The target is a transcription activator effector-binding protein from Bacilli.

Target sequence: MAEYKLENKEAFTVIGFGTTVQYGEGDDKFAHIARQKSQLWEDVAKKGQIGQLQQLATDPRMMAINEAVNQEMWYYAGVISDAEVPEGARAINFPAGQYLVVAGQAATPGEMFGQLEGKVFGQILPSVKNFAYVGGPNAAVRNTVSEDGVTGEMWVPVVSK

Starting minibinder: MSDDDDDDELLEELTEMAQWARILAVNKVEEDNGGKLTEEHREEAEKLIDIYLEQFKEELESR

Every structure and outcome described here comes from computation, not from an experiment.

## Variant 1: Q19Y/F56Q

In the starting design, the first incumbent, Gln19 on helix 1 hydrogen-bonds to the target's Lys37 and lies against Glu117 and Phe121. Phe56, on helix 2, rests on the target's Phe30. The predicted verdict on Q19Y/F56Q is a severely impaired binder. No reliable bound structure emerges, so the new contacts are unknown. Tyrosine may crowd its site, or glutamine may be a poor substitute for an aromatic partner.

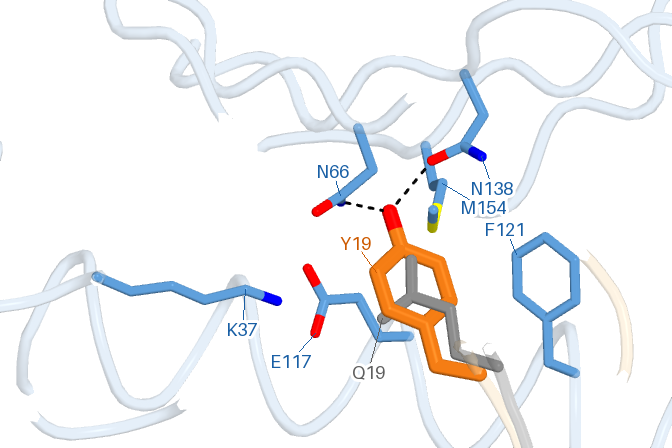
Q19Y near the target's Lys37, Glu117 and Phe121, with the old side chain in gray, the new one in orange and target residues in blue. The close-ups each come from a single predicted structure, whose polar contacts are dashed; the text goes by what most predictions agree on, which may be fewer bonds.

## Variant 2: K28E/Y52E

The binder's Lys28 leans on the target's Gln71, which binder Tyr52 only grazes. Predicted affinity for K28E/Y52E falls sharply. Glu28 hardly reaches Gln71, Glu52 has no lasting partner, and the salt bridge from binder Glu59 to target Lys29 disappears. These losses seem small for the effect, so the added negative charge may also unsettle an already acidic binder.

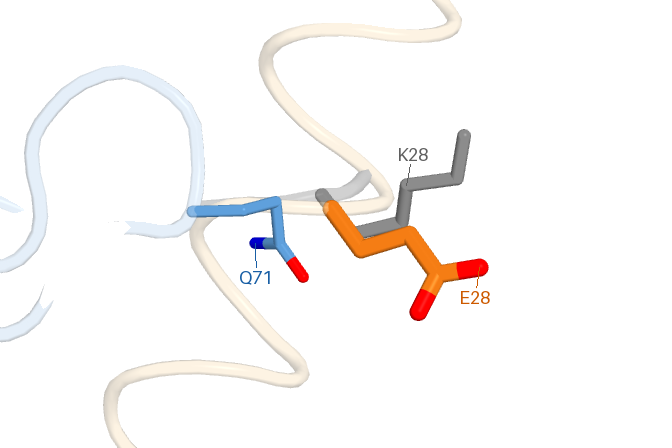
K28E beside the target's Gln71.

## Variant 3: A18T/Q19N

The binder's Ala18 and Gln19 both touch the target's Phe121, and Gln19 also reaches Lys37 and Glu117. Against the incumbent, A18T/Q19N is predicted to bind more weakly. Both new residues meet Phe121, but Asn19 reaches neither charged residue. Binder Ile23 leaves Phe121, and Glu13 loses its hydrogen bonds to the target backbone. The shorter amide may fill its site less well, or the branched threonine may strain the helix.

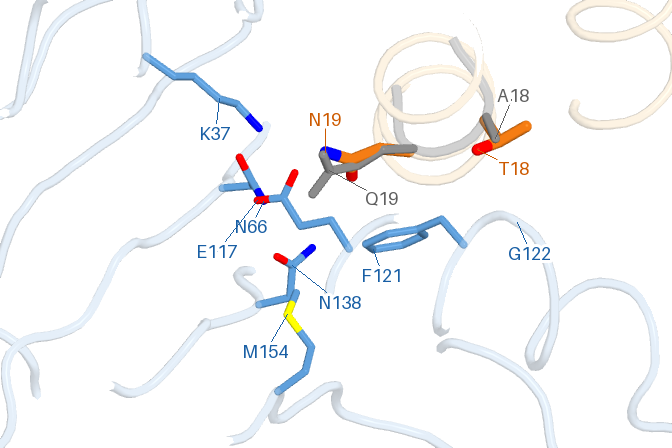
A18T/Q19N with the target's Lys37, Glu117 and Phe121.

## Variant 4: S2L/R22H

The binder's Ser2 has no regular contact with the target, while Arg22 lies across the target's Phe121, Leu125 and Tyr133. The predicted verdict on S2L/R22H is an improved binder, and it becomes the incumbent.

Leu2 stays off the interface, and His22 keeps all three of arginine's partners. Binder Gln19 gives up the target's Lys37, touching Asn66 and hydrogen-bonding to Asn138 instead. A compact, largely neutral ring may suit this hydrophobic patch better than a long cation does, although a contribution from Leu2 cannot be excluded.

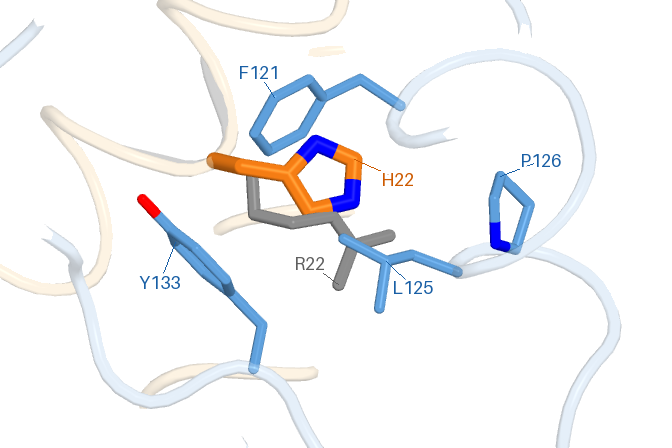
R22H with the target's Phe121, Leu125, Pro126 and Tyr133.

## Variant 5: W20F/I23N

The binder's Trp20 sits among the target's Ile33, Asn66, Glu67 and Met73, and binder Ile23 contacts Asn66, Glu67 and Ala68. Predicted affinity for W20F/I23N goes down. Phe20 keeps Ile33 and Met73 but trades Asn66 and Glu67 for the target's Val21 and Tyr23. Asn23 hydrogen-bonds to the target's Tyr133 and Asn138. Burying an amide costs it its bonds to water, so the new hydrogen bonds may not repay the lost nonpolar bulk.

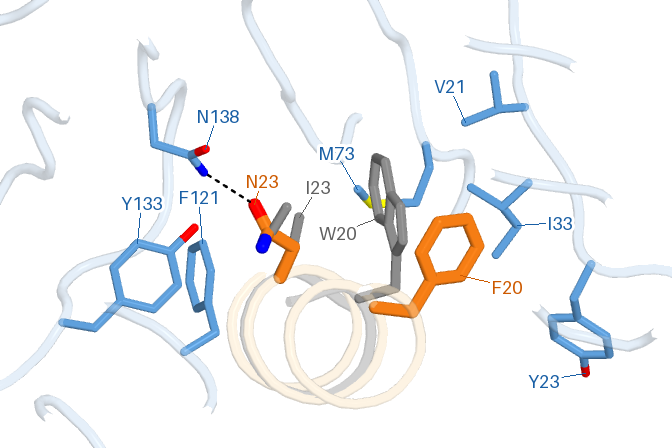
W20F/I23N among the target's Val21, Tyr23, Ile33, Met73, Tyr133 and Asn138.

## Variant 6: E16D/Q19L

The binder's Glu16 runs along the target's Phe30, Ile33 and Ala34 and forms a salt bridge with Lys37, close to the like-charged Glu117. Binder Gln19 touches the target's Asn66, Glu117 and Phe121, hydrogen-bonding to Glu117 and Asn138. Set against the incumbent, E16D/Q19L is predicted to bind far more weakly.

Asp16 keeps the salt bridge but loses Phe30 and Ala34. Leu19 retains glutamine's packing without its hydrogen bonds. The changes are not separated, but glutamate's length may matter as well as its charge.

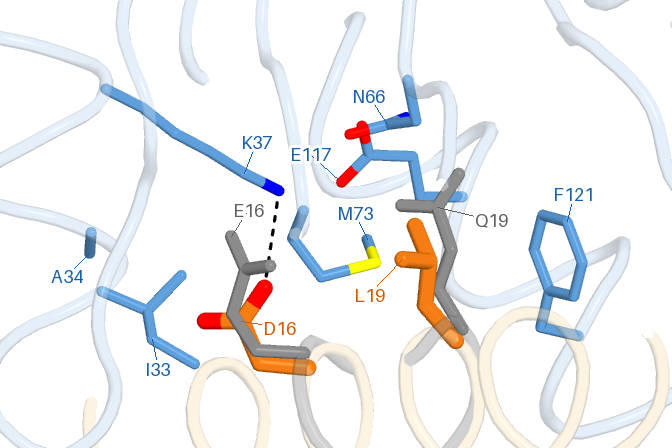
E16D/Q19L with the target's Ile33, Ala34, Lys37, Asn66, Glu117 and Phe121.

## Variant 7: Q19D/V26P

This variant replaces the binder's Gln19, a hydrogen-bond partner of the target's Glu117 and Asn138, and Val26, which rests on the target's Tyr133 and Gly135. The predicted verdict is a greatly impaired binder. Asp19 hydrogen-bonds to Asn66 and Asn138 but brings a negative charge close to Glu117. Pro26 shifts from Tyr133 to Val134, and binder Glu12 and Glu16 lose the target's Ala34. Charge repulsion is a plausible cause, as is proline, which cannot donate a helical backbone hydrogen bond.

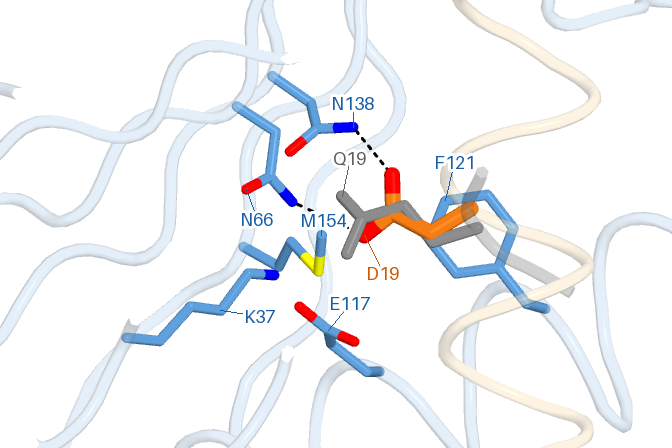
Q19D with the target's Asn66, Glu117, Phe121 and Asn138.

## Variant 8: E16W/W20Y

The binder's Glu16 pairs with the target's Lys37, and Trp20, one turn along, spans the target's Ile33, Asn66, Glu67 and Met73. Predicted affinity for E16W/W20Y drops steeply. Trp16 covers glutamate's old neighbors but cannot form the salt bridge. Tyr20 leaves Asn66 and Glu67 for the target's Tyr23 and Phe30. Extra aromatic surface at position 16 apparently cannot make up for the lost ion pair, the displaced ring at 20, or both.

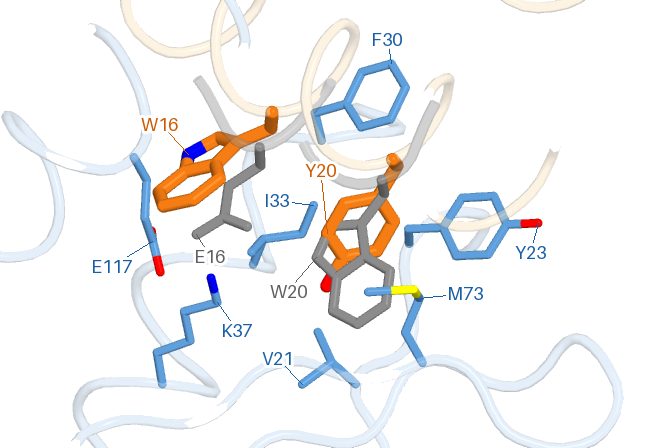
E16W/W20Y with the target's Tyr23, Phe30, Ile33, Lys37, Met73 and Glu117.

## Variant 9: Q19L/W20F

The binder's Gln19 and Trp20 both touch the target's Asn66, with Gln19 extending to Glu117 and Phe121 and Trp20 to Ile33, Glu67 and Met73. Q19L/W20F is predicted to bind less tightly than the incumbent. Leu19 gives up the hydrogen bonds and adds Met73, while Phe20 again abandons Asn66 and Glu67 for the target's Val21 and Tyr23. The smaller ring may seat helix 1 differently, since binder Glu12 and Glu16 also lose the target's Ala34.

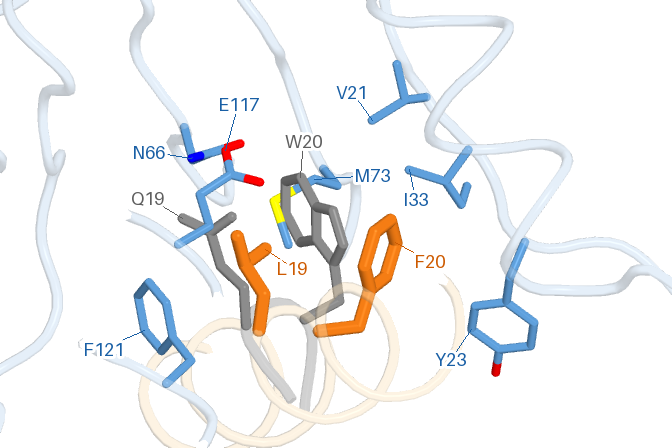
Q19L/W20F with the target's Val21, Tyr23, Asn66, Met73 and Phe121.

## Variant 10: M17A/Q19L

The binder's Met17 lies against the target's Phe30, and Gln19 makes its hydrogen bonds to the target's Glu117 and Asn138. The predicted verdict on M17A/Q19L is an improved binder, which takes over as the incumbent.

Ala17 still touches Phe30, and Leu19 fits against Asn66, Glu117 and Phe121. Binder Leu60 now reaches Phe30 too, and binder Leu37 meets the target's Val134. Alanine favors a helix and may let the binder settle closer, while leucine offers a nonpolar face to Phe121. Neither change is tested alone, but Leu19 is evidently acceptable here, which casts suspicion on its earlier companions, E16D and W20F.

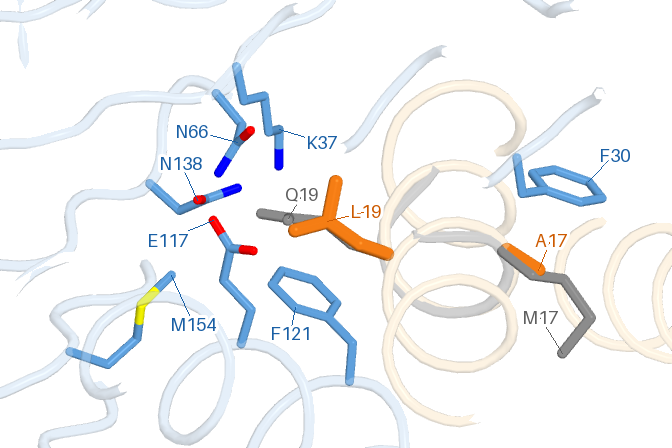
M17A/Q19L with the target's Phe30, Asn66, Glu117 and Phe121.

## Variant 11: E31R/E46S

The binder's Glu31 hydrogen-bonds to the backbone of the target's Asn70, and Glu46 on helix 2 forms a salt bridge with the target's Lys161. Predicted affinity for E31R/E46S declines. Arg31 still touches Asn70 and hydrogen-bonds to it, though no longer to its backbone, and Ser46 finds no partner. Losing either polar anchor could explain the result.

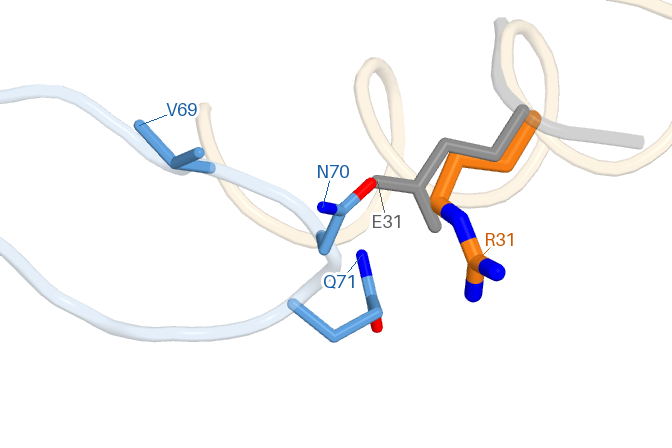
E31R beside the target's Val69, Asn70 and Gln71.

## Variant 12: W20F/F56W

The binder's Trp20 bridges the target's Ile33, Asn66, Glu67 and Met73, and Phe56 sits on the target's Phe30. Compared with the incumbent, W20F/F56W is predicted to be the weaker binder. Trp56 keeps Phe30 and adds the target's Tyr23. Phe20 again moves off Asn66 and Glu67, and binder Ile23 loses Glu67 as well. A larger ring on helix 2 does not appear to compensate for a smaller one on helix 1.

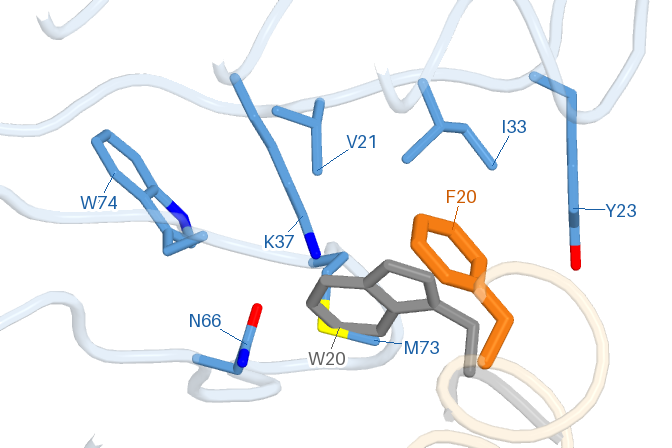
W20F with the target's Val21, Tyr23, Ile33, Asn66 and Met73.

## Variant 13: V26M/R63N

The binder's Val26 contacts the target's Tyr133 and Gly135, and the terminal Arg63 hydrogen-bonds to the backbone of the target's Asp27. The predicted verdict on V26M/R63N is an impaired binder. Met26 adds the target's Val134, while binder Leu37 loses it. Asn63 stays against Asp27 and bonds to the backbone of the target's Gly26. Methionine may merely displace a useful neighbor, and asparagine removes a positive charge beside an acidic residue.

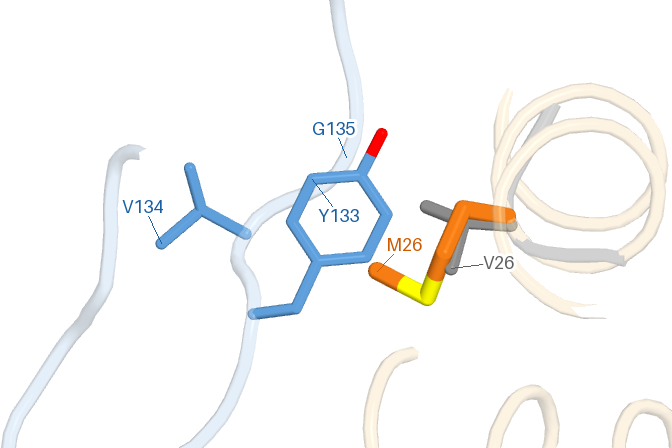
V26M with the target's Tyr133, Val134 and Gly135.

## Variant 14: W20F/N27D

The binder's Trp20 lies between the target's Ile33 and the strand carrying Asn66 and Glu67. Binder Asn27 touches the target's Ala68 and hydrogen-bonds to both the backbone and side chain of Gln71. Predicted affinity for W20F/N27D goes down. Asp27 preserves asparagine's contacts, whereas Phe20 once more leaves the strand for the target's Val21 and Tyr23. This recurring shift makes W20F the likelier cause, though the new charge may carry its own cost.

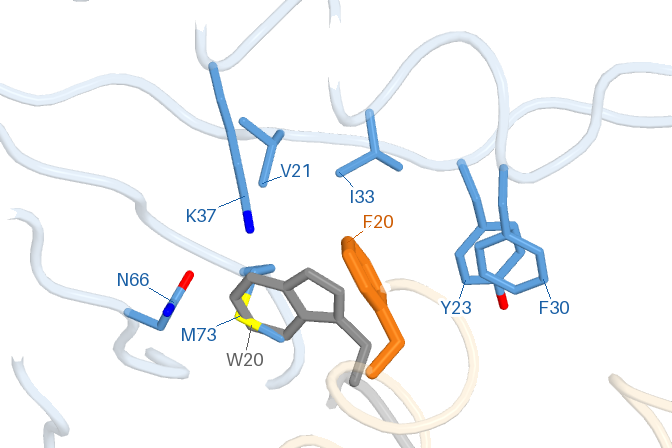
W20F with the target's Val21, Tyr23, Phe30, Ile33, Asn66 and Met73.

## Variant 15: E16A/I23F

The binder's Glu16 supplies the salt bridge to the target's Lys37 and lines Phe30, Ile33 and Ala34. Binder Ile23 fits against the target's Glu67 and Ala68. Relative to the incumbent, E16A/I23F is predicted to bind much more weakly. No dependable bound arrangement is found, so contacts cannot explain the result. On chemical grounds, alanine lacks glutamate's reach and charge, and phenylalanine may be too large for isoleucine's place.

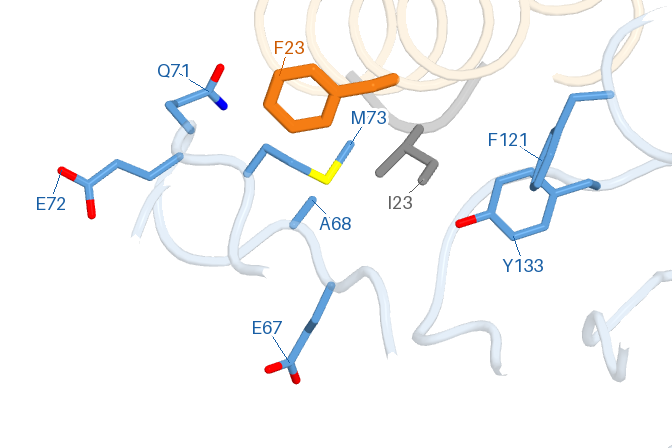
I23F near the target's Glu67, Ala68, Met73, Phe121 and Tyr133.

## Variant 16: H22F/R63E

The binder's His22 rests on the target's Phe121, Leu125 and Tyr133, and Arg63 bonds to the backbone of the target's Asp27. The predicted verdict on H22F/R63E is a badly impaired binder. Phe22 keeps histidine's partners and adds Pro126, while Glu63 loses the hydrogen bond and places an acid beside Asp27. Binder Trp20 also slips from the target's Asn66 and Glu67 toward Val21, Gln22 and Tyr23. The larger ring may shift the helix, or the charge reversal may repel the target's loop.

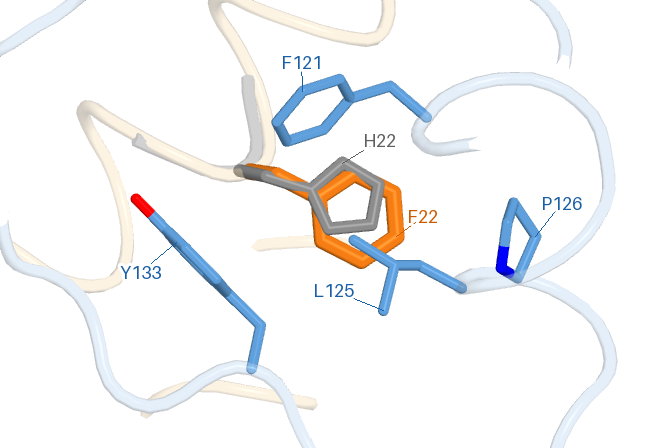
H22F with the target's Phe121, Leu125, Pro126 and Tyr133.

## Variant 17: A17M/R42F

The binder's Ala17 touches the target's Phe30, and Arg42 on helix 2 lies against the target's Val159. Predicted affinity for A17M/R42F falls. Met17 still meets Phe30, and Phe42 spreads over the target's Ala132, Val134 and Val159, but binder Leu37 loses Val134. The result is consistent with a preference for alanine at 17, although Phe42 may instead be crowding out Leu37.

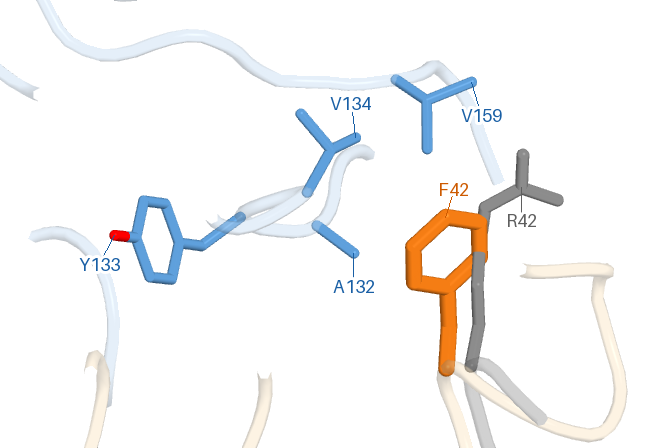
R42F with the target's Ala132, Val134 and Val159.

## The final design

The best design is variant 10, which carries S2L/M17A/Q19L/R22H. It is predicted to bind more tightly than the starting design, and its interface is modelled with confidence.

Final sequence: MLDDDDDDELLEELTEAALWAHILAVNKVEEDNGGKLTEEHREEAEKLIDIYLEQFKEELESR

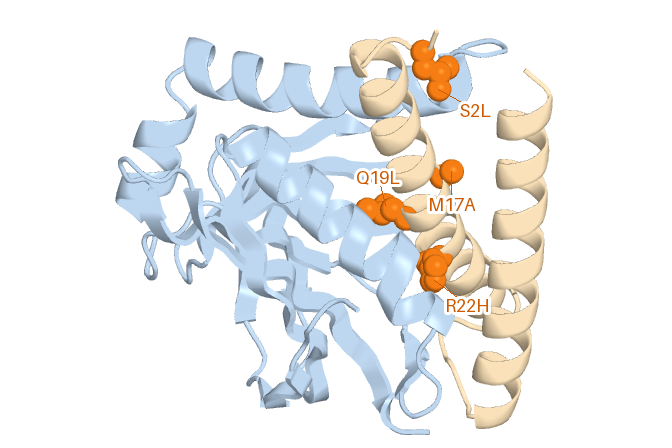
The whole final complex, with the target in pale blue, the binder in pale orange and the side chains that differ from the start as orange spheres.

## What the target wants

The predictions favor an interface carried by the binder's helix 1, although the paired changes make each assignment an inference. The clearest preferences are glutamate at 16, long enough to line the target's Phe30 and Ala34 while pairing with Lys37, and tryptophan at 20, reaching from the target's Ile33 to Asn66 and Glu67. Every variant that replaces either one fares worse.

Around these, the predictions favor modest side chains: alanine at 17 against the target's Phe30, leucine at 19 and histidine at 22 against Phe121, isoleucine at 23 against Ala68, and valine at 26 against Tyr133. At the edges, the best design keeps Asn27 and Glu31 bonded to the target's Asn70–Gln71 loop, Glu46 paired with the target's Lys161, Phe56 on its Phe30 and Arg63 beside its Asp27.

The predictions argue against smaller rings at 20, proline within helix 1, and new acids near the target's Glu117 or Asp27. They also discourage enlarging a side chain simply to touch more of the target, since such contacts repeatedly come with losses nearby.